The target is a DUF4375 domain-containing protein from Flavobacteriales.

Target sequence (residues cited without a prefix): MFTIFGKKKIKEETASNIFINNLLDTIEKGFPEIAGIINDSPEFVACPNISENNSEKFLLIIIAANLQFIPEQFNNCQDDRMLDLIYSQLAKVFGVEKERLEGLIKDYQNYIAKVNLPSKNTVYGISKAIFGKYELNQFQDEYFKNMKSPNPMFLKRLDDAIDCFIWNWTGFKDKYQVTQ

Starting antibody Fv (heavy chain H: and light chain L:, each numbered sequentially): VH: QVQLLESGGKLVKPGGSLRLSCAASGFTFSDYDMIWIRQAPGKGLEWISYITDSGSIAIYADSLMGRFTISRDNAKNSLYLQMNSLRTEDTAVYYCAREPPPRTSSGDPYISFDHWGQGTLVTVSS VL: DIVMTQSPLSLPVTPGEPASISCRSSQSLLDSNGNNYLEWYLQKPGQSPQLLIYLASNLYSGVPDRFSGSGSGTDFTLKISRVEAEDAGVYYCMQSLFFPYTFGGGTKVEIK

Predicted starting complex, target first:
Amino acid sequence: MFTIFGKKKIKEETASNIFINNLLDTIEKGFPEIAGIINDSPEFVACPNISENNSEKFLLIIIAANLQFIPEQFNNCQDDRMLDLIYSQLAKVFGVEKERLEGLIKDYQNYIAKVNLPSKNTVYGISKAIFGKYELNQFQDEYFKNMKSPNPMFLKRLDDAIDCFIWNWTGFKDKYQVTQ
Amino acid sequence: QVQLLESGGKLVKPGGSLRLSCAASGFTFSDYDMIWIRQAPGKGLEWISYITDSGSIAIYADSLMGRFTISRDNAKNSLYLQMNSLRTEDTAVYYCAREPPPRTSSGDPYISFDHWGQGTLVTVSS
Amino acid sequence: DIVMTQSPLSLPVTPGEPASISCRSSQSLLDSNGNNYLEWYLQKPGQSPQLLIYLASNLYSGVPDRFSGSGSGTDFTLKISRVEAEDAGVYYCMQSLFFPYTFGGGTKVEIK
Repeated sequence: MFTIFGKKKIKEETASNIFINNLLDTIEKGFPEIAGIINDSPEFVACPNISENNSEKFLLIIIAANLQFIPEQFNNCQDDRMLDLIYSQLAKVFGVEKERLEGLIKDYQNYIAKVNLPSKNTVYGISKAIFGKYELNQFQDEYFKNMKSPNPMFLKRLDDAIDCFIWNWTGFKDKYQVTQ
Repeated sequence: QVQLLESGGKLVKPGGSLRLSCAASGFTFSDYDMIWIRQAPGKGLEWISYITDSGSIAIYADSLMGRFTISRDNAKNSLYLQMNSLRTEDTAVYYCAREPPPRTSSGDPYISFDHWGQGTLVTVSS
Repeated sequence: DIVMTQSPLSLPVTPGEPASISCRSSQSLLDSNGNNYLEWYLQKPGQSPQLLIYLASNLYSGVPDRFSGSGSGTDFTLKISRVEAEDAGVYYCMQSLFFPYTFGGGTKVEIK
């Protein structure tokens, strides 16, 4: 019978940097596939023709959604410290003022929540936010276009692809203890 | 039996780039986290980078983040270190080593860096 | 970062005599399960480091039993009961609990 070992300890700043680097890399490498799913969707009567370089809205949606999980994953003021570190690092990466970025991300979080009502499933909110931010209604058939509602088959296809853009804090915390 | 073999070390000029490789054999490579360690001539050992068994998480020494990138290819049993913007203080022998991943339940004994490669010399000089 | 302090820096030893090397960490390496995340390595001249002791006190397979490790928390000791010529080299301790992993500065054991 082997001894159970404790978790390796990792600083909050290091964990924040790992999260950011992995998330941004996943977005960069994965957006062409998302654009392909949108452009090749059989539910659309016209091709949206989303360029693989038109990733800014997707980037902000994915970041906004992921930051909503931080309060659920960390407590006792650790969530506030983690968010502060994440916003500081993202502001450096994007070359923008931290407070300006915080406001933009909050606006995206509010939008995701609004389009997802009454659902509380964040993955569904992401797919709906993509539909709205990329103005995809105009490419639907007349039935869905007139309803101003995404085709459920289109949303399902996006939902299946979106899961890999959600950072697995639970799995991370199973292996590592995040410490100050 | 268990073998780790570094390669790719050579003389490069400051500002240059170099990719090191570590070939693994004699064990299930994909079950292990992998590490790079370096040793400047006449100096001590310095841990520089770590990558999980799946490749999903990479950790770097603070001053090296952004210049070096660790990666692995489990199909090829290979570990890599991409080094960019090289400086004279990066001159060192570079070793790879293995480590069992962190566990939440009981398993094989946890033994860090039980096997090291022979090292590959990187010289950064004008 | 966790600072690992070894003493002495240099240790001349007569063959057959005992040797003792100290390693101190700036924070406790003991986890809640009773494990001390400290390793000892020997680097012989011209060679890669080799593992001697893992988790503070466990002798690695194939290492002679004249080597032993002890200590807990912040203070650790490597002992060689009877030094042999082949034991010459630089001894390093390393902590493996906190990222980044950190090494001691080394202790050079020389045979007089």

All structures, and all gains, losses and ties in affinity, are computed predictions rather than measurements.

## Round 1: H:D33E

The substitution H:D33E, in CDR-H1, increased predicted affinity. H:Asp33 had made no steady contact with the target, whereas H:Glu33 formed a salt bridge with Lys175. The extra methylene group probably brought the same negative charge within reach of the lysine. Elsewhere, L:Tyr37 gained packing against Lys8. This variant became the incumbent, the best design so far.

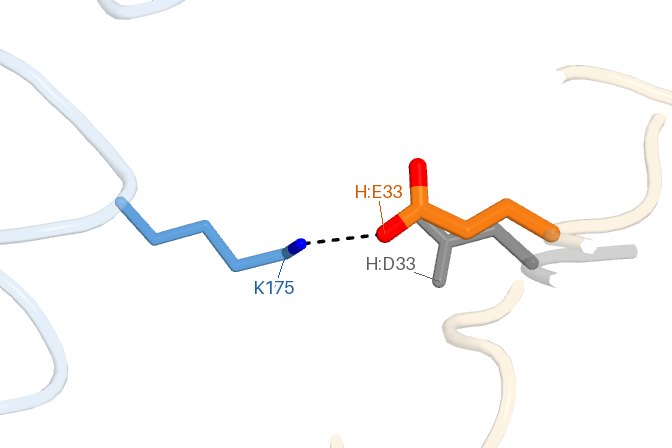
H:D33E is shown beside Lys175, with the old side chain gray, the new one orange and the target blue. In every panel, a dashed line is a polar contact in that particular model; the description keeps to bonds found in a majority of the models.

## Round 2: H:P102L

With H:P102L in CDR-H3, predicted affinity increased. H:Pro102 had only grazed Phe5 and Lys175, but leucine packed against Phe5, Lys7 and Lys8. Lysine has a long hydrocarbon stem beneath its charge, so these residues plausibly offered a nonpolar surface that leucine could reach better than proline. H:Arg103 also gained a salt bridge with Asp174. L:Tyr101 began packing on Lys8, while L:Tyr37 lost that packing and its hydrogen bond to the Gly6 backbone. The substitution was carried forward.

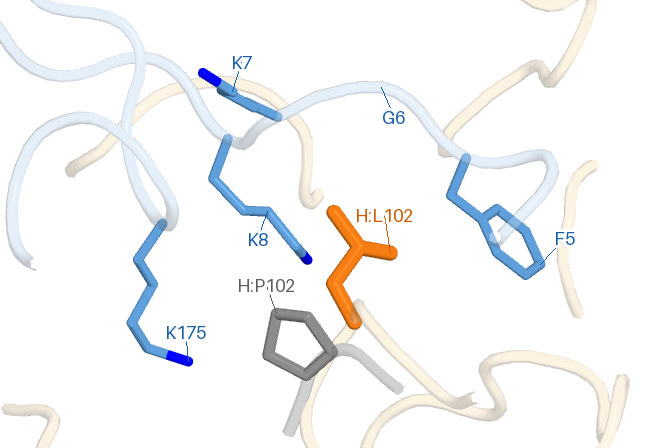
H:P102L is shown with target residues Phe5, Gly6, Lys7, Lys8 and Lys175.

## Round 3: L:F98T

L:F98T, in CDR-L3, decreased predicted affinity. Both side chains packed against Lys9, so the local contacts did not explain the result, although threonine may have covered the lysine less fully than an aromatic ring. The H:Arg103 bridge to Asp174 and the packing of L:Tyr101 on Lys8 also disappeared. The incumbent kept L:Phe98.

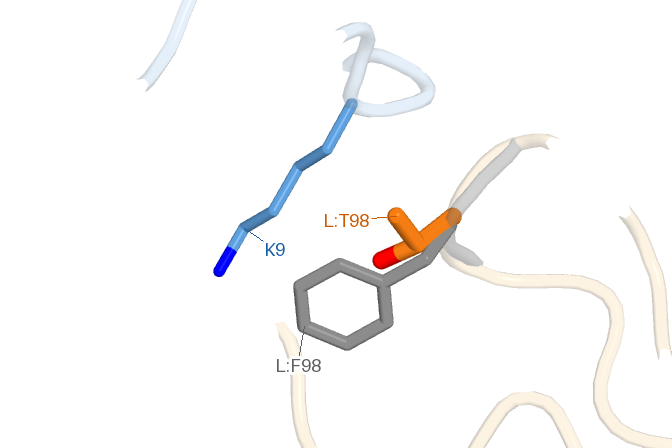
L:F98T is shown next to the target's Lys9.

## Round 4: H:E33D, H:I57Y and H:Y110W

Combining H:E33D, H:I57Y and H:Y110W caused a large decrease in predicted affinity, and the complex could not be modelled reliably. In the incumbent, H:Glu33 paired with Lys175, and H:Ile57 of CDR-H2 lay against Ile18, Phe172 and Tyr176. H:Tyr110 of CDR-H3 packed on Phe5 and Lys8 and hydrogen-bonded to the latter. The first substitution undid the change from round 1 and the others added bulk at occupied sites, but their effects could not be separated. None was kept.

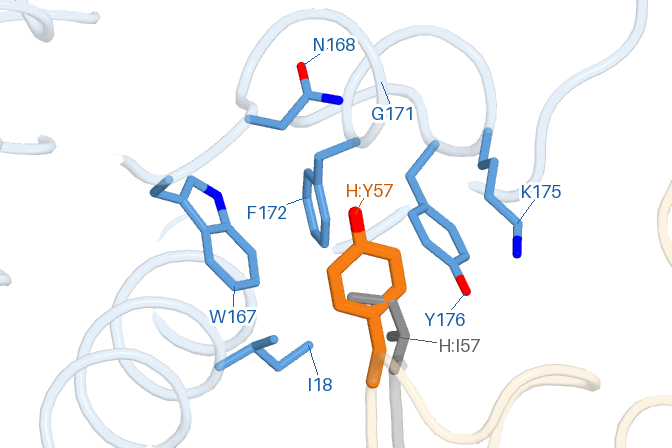
H:I57Y is shown among target residues including Ile18, Trp167, Phe172 and Tyr176.

## Round 5: L:D31A, L:F98M and L:Y101W

When L:D31A in CDR-L1 was joined by L:F98M and L:Y101W in CDR-L3, predicted affinity decreased sharply. L:Ala31 lost the aspartate's faint contact with Phe5 and Gly6, while L:Met98 packed on Lys11 as well as Lys9. L:Trp101 still lay against Lys8 but lacked the tyrosine's hydrogen bond to it.

Elsewhere, H:Glu33 gained a salt bridge with Lys8, but H:Leu102 lost its packing on Lys7 and Lys8, and H:Arg103 lost its bridge to Asp174. Disturbance around Lys8 was a plausible cause, though no single substitution could be blamed. The incumbent stood.

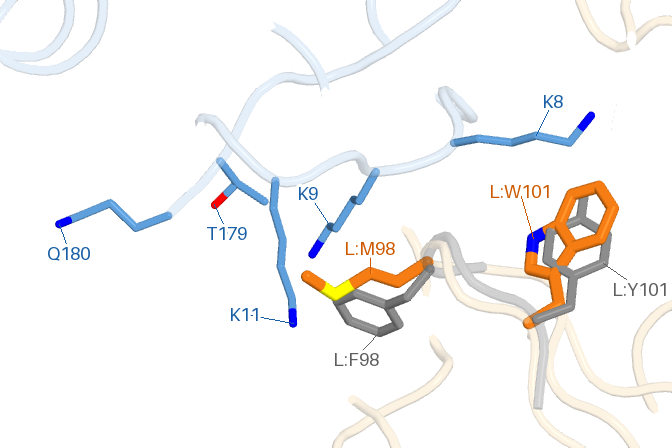
L:F98M and L:Y101W are shown with target residues including Lys8, Lys9 and Lys11.

## Round 6: H:L102F, H:P109R and L:N33Q

A large decrease in predicted affinity followed H:L102F and H:P109R in CDR-H3, made together with L:N33Q in CDR-L1. No dependable structure emerged. H:Leu102 had packed on Phe5, Lys7 and Lys8, while H:Pro109 had brushed Phe5 and L:Asn33 had lightly touched Ile4 through Gly6. Larger side chains may have crowded this segment, or arginine may have been unwelcome near its lysines. The set was discarded with the cause unresolved.

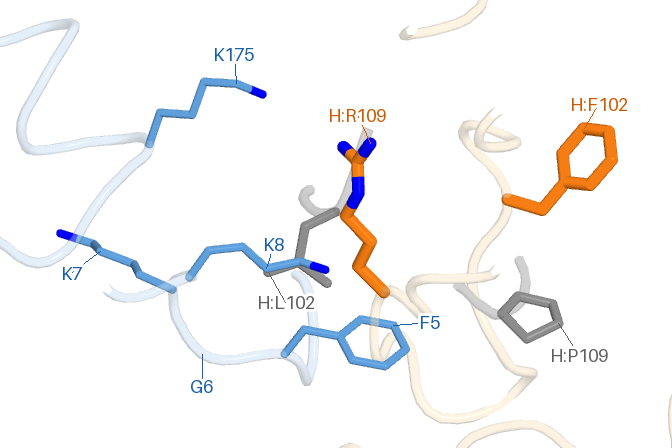
H:L102F and H:P109R are overlaid on the incumbent's pose, near Phe5, Gly6, Lys7, Lys8 and Lys175.

## Round 7: L:S96F

On its own, L:S96F in CDR-L3 greatly decreased predicted affinity. L:Ser96 had made a backbone hydrogen bond to Lys8, whereas phenylalanine held no steady contact. The binder shifted on the target, H:Leu102 lost Lys7, and H:Arg103 lost Asp174. A bulky nonpolar ring probably could not fit here while the backbone stayed in place for that bond. Serine was retained.

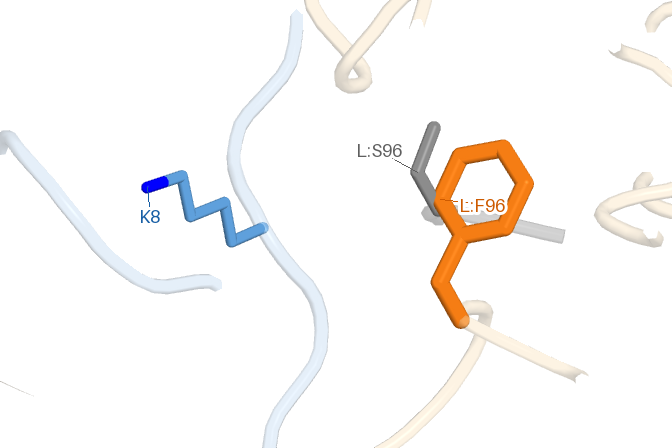
L:S96F is shown with the target's Lys8.

## Round 8: H:P101R

H:P101R, in CDR-H3, left predicted affinity about the same. Proline had only skimmed Lys175, and arginine found no steady partner. L:Asp31 and L:Tyr37 gained packing on Gly6 and Lys8 respectively, while H:Leu102 lost it on Lys7. The position seemed to contribute little directly, and the incumbent was unchanged.

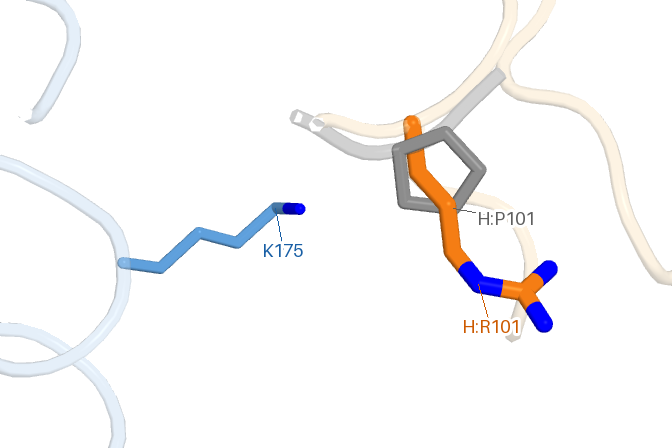
H:P101R is shown near the target's Lys175.

## Round 9: H:Y50F, H:S56T and L:F99D

Predicted affinity decreased steeply with H:Y50F and H:S56T in CDR-H2 plus L:F99D in CDR-L3, and the binder's placement became uncertain. H:Tyr50 had hydrogen-bonded to Tyr176, and H:Ser56 had made a backbone hydrogen bond to Asn22. L:Phe99 had packed on Lys8 and Tyr176 while pairing its backbone with that of Lys9. Removing the tyrosine hydroxyl or replacing a packed ring with a charge could each have been costly, but neither was tested alone. The variant was dropped.

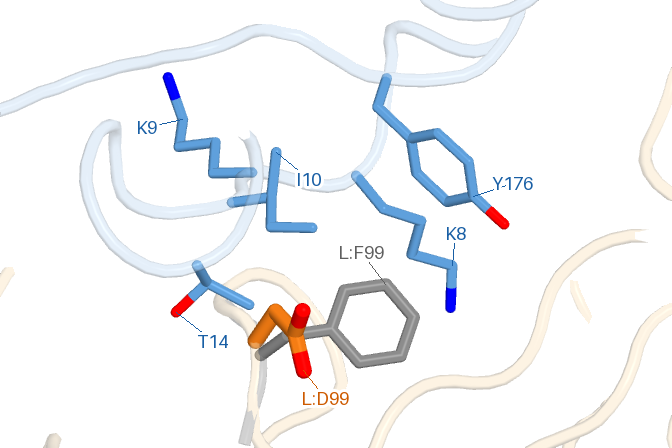
L:F99D is overlaid on the incumbent's pose, with Lys8, Lys9, Ile10, Thr14 and Tyr176.

## Round 10: L:F99Y

The single substitution L:F99Y produced a large decrease in predicted affinity and no trustworthy model of the complex. Tyrosine added only a hydroxyl to the ring that had packed on Lys8 and Tyr176. Together with the aspartate variant, this suggested a snug site with little tolerance for polar groups, although the new contacts could not be assessed. L:Phe99 stayed.

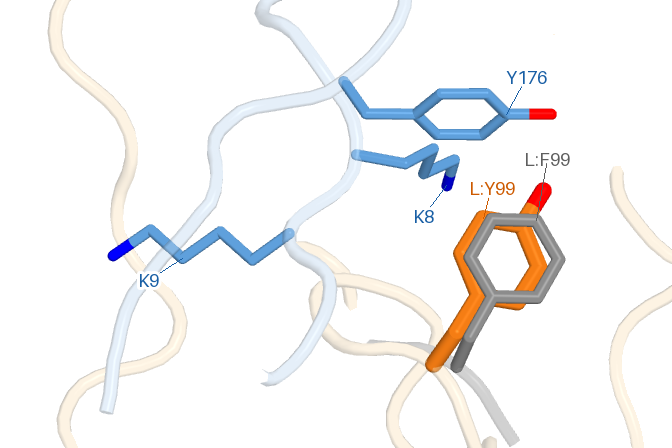
L:F99Y is shown with target residues Lys8, Lys9 and Tyr176.

## Round 11: H:S105F

Introducing H:S105F into CDR-H3 decreased predicted affinity markedly, leaving the binding geometry unresolved. Serine had made only glancing contact with Met1, which did not account for so large an effect. The ring may have collided with the target's N-terminus or altered the shape of the binder's loop. It was not adopted.

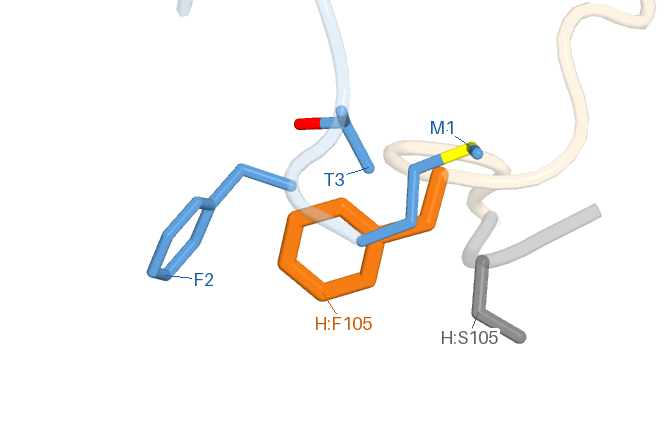
H:S105F is overlaid on the incumbent's pose, beside Met1, Phe2 and Thr3.

## Round 12: H:I59F, H:P101A and L:L97P

Together, H:I59F in CDR-H2, H:P101A in CDR-H3 and L:L97P in CDR-L3 greatly decreased predicted affinity, and no reliable arrangement was found. H:Ile59 had packed on Ile10 and Ile18, and H:Pro101 had been marginal to the interface. L:Leu97 had packed on Lys9 and shared a backbone hydrogen bond with it.

Proline lacks an amide hydrogen and restricts the backbone, so it may have disrupted that pairing. Crowding by H:Phe59 was also possible. H:P101A seemed the least likely cause, since that position had tolerated arginine. The incumbent remained.

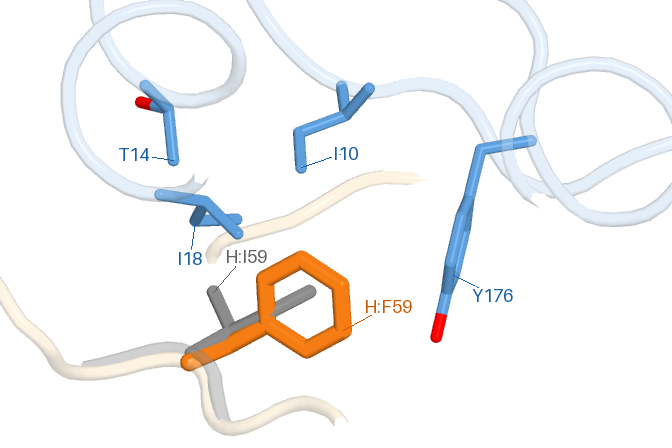
H:I59F is overlaid on the incumbent's pose, with Ile10, Thr14, Ile18 and Tyr176.

## Round 13: H:T52D, L:N33Y and L:S96D

H:T52D in CDR-H2, L:N33Y in CDR-L1 and L:S96D in CDR-L3 jointly increased predicted affinity. H:Thr52 had only grazed Lys175 and Tyr176, whereas aspartate formed a salt bridge with Lys175, as did the neighbouring H:Asp53. L:Tyr33 turned the asparagine's faint contact with Ile4, Phe5 and Gly6 into packing. L:Asp96 kept the backbone hydrogen bond to Lys8 and added a salt bridge. Unlike phenylalanine, it was compact and complementary in charge, which probably explained the contrast with round 7.

L:Asp31 and L:Tyr37 gained packing on Gly6 and Lys8 respectively. The H:Arg103 bridge to Asp174 and the packing of L:Tyr101 on Lys8 were lost, suggesting that neither was essential. Credit could not be divided among the substitutions, and all passed into the new incumbent.

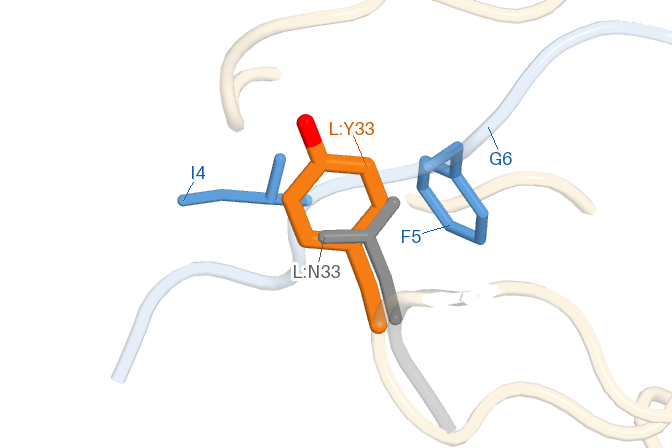
L:N33Y is shown with target residues Ile4, Phe5 and Gly6.

## Round 14: H:D108L

Predicted affinity was essentially unchanged by H:D108L in CDR-H3. Neither side chain made steady contact with the target, which probably explained why so different a residue mattered so little. L:Tyr101 gained packing on Lys8 as L:Tyr37 lost it. The incumbent was kept.

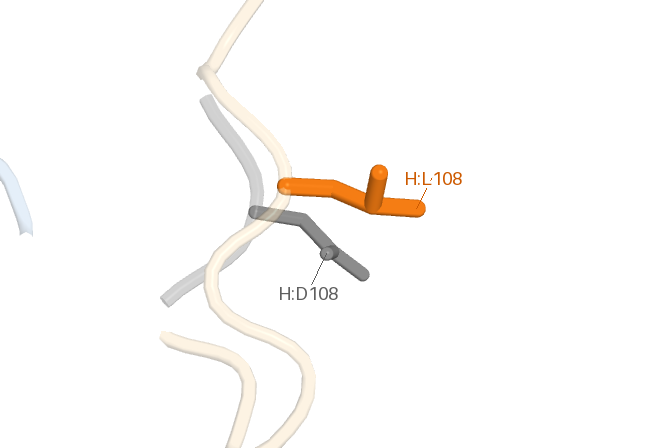
H:D108L is shown with no target residue close enough to draw.

## Round 15: H:S54G

H:S54G, in CDR-H2, had no appreciable effect on predicted affinity. Neither serine nor glycine engaged the target steadily, and new packing of L:Tyr37 on Phe5 brought no clear advantage. The substitution was not carried forward.

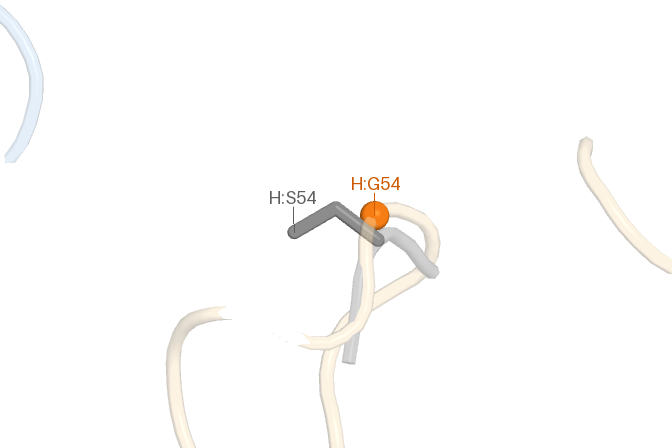
H:S54G is shown with no target residue near enough to appear.

## The resulting design

The best design was the incumbent from round 13, carrying H:D33E, H:T52D, H:P102L, L:N33Y and L:S96D. Its interface was modelled with confidence, and its predicted affinity was far higher than that of the starting antibody.

Final sequence: VH: QVQLLESGGKLVKPGGSLRLSCAASGFTFSDYEMIWIRQAPGKGLEWISYIDDSGSIAIYADSLMGRFTISRDNAKNSLYLQMNSLRTEDTAVYYCAREPPLRTSSGDPYISFDHWGQGTLVTVSS VL: DIVMTQSPLSLPVTPGEPASISCRSSQSLLDSYGNNYLEWYLQKPGQSPQLLIYLASNLYSGVPDRFSGSGSGTDFTLKISRVEAEDAGVYYCMQDLFFPYTFGGGTKVEIK

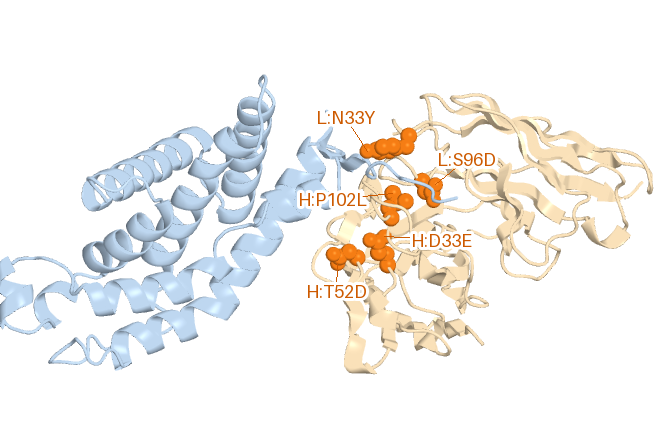
The whole final complex is shown with the target pale blue, the binder pale orange and the substituted side chains as orange spheres.

## What the target wants from a binder

The predictions favored acidic side chains that could reach the target's lysines. H:Glu33, H:Asp52 and H:Asp53 met the helical Lys175, H:Glu99 and L:Asp96 met Lys8, and L:Asp1 met Lys11. Lys8 was also enclosed by packing from H:Leu102, L:Tyr37 and L:Phe99 and by hydrogen bonds from H:Tyr110 and L:Tyr101.

Nonpolar and aromatic side chains suited the rest of the site. H:Leu102, H:Tyr110 and L:Tyr33 covered Phe5 in the N-terminal loop. H:Ile57 lay against Ile18, Trp167, Phe172 and Tyr176, with H:Ile59 on Ile10 and H:Tyr50 hydrogen-bonded to Tyr176. L:Leu97 and L:Phe99 paired their backbones with the strand at Lys9, while L:Phe98 packed on that lysine.

The clearest things to avoid were phenylalanine in place of H:Ser105 or L:Ser96, a hydroxyl on L:Phe99 and, less severely, threonine in place of L:Phe98. Warnings against larger rings at H:57, H:59, H:102, H:110 and L:101, or proline at L:97, rested only on combined substitutions. The single changes at H:54, H:101 and H:108, which scarcely engaged the target, offered no predicted benefit.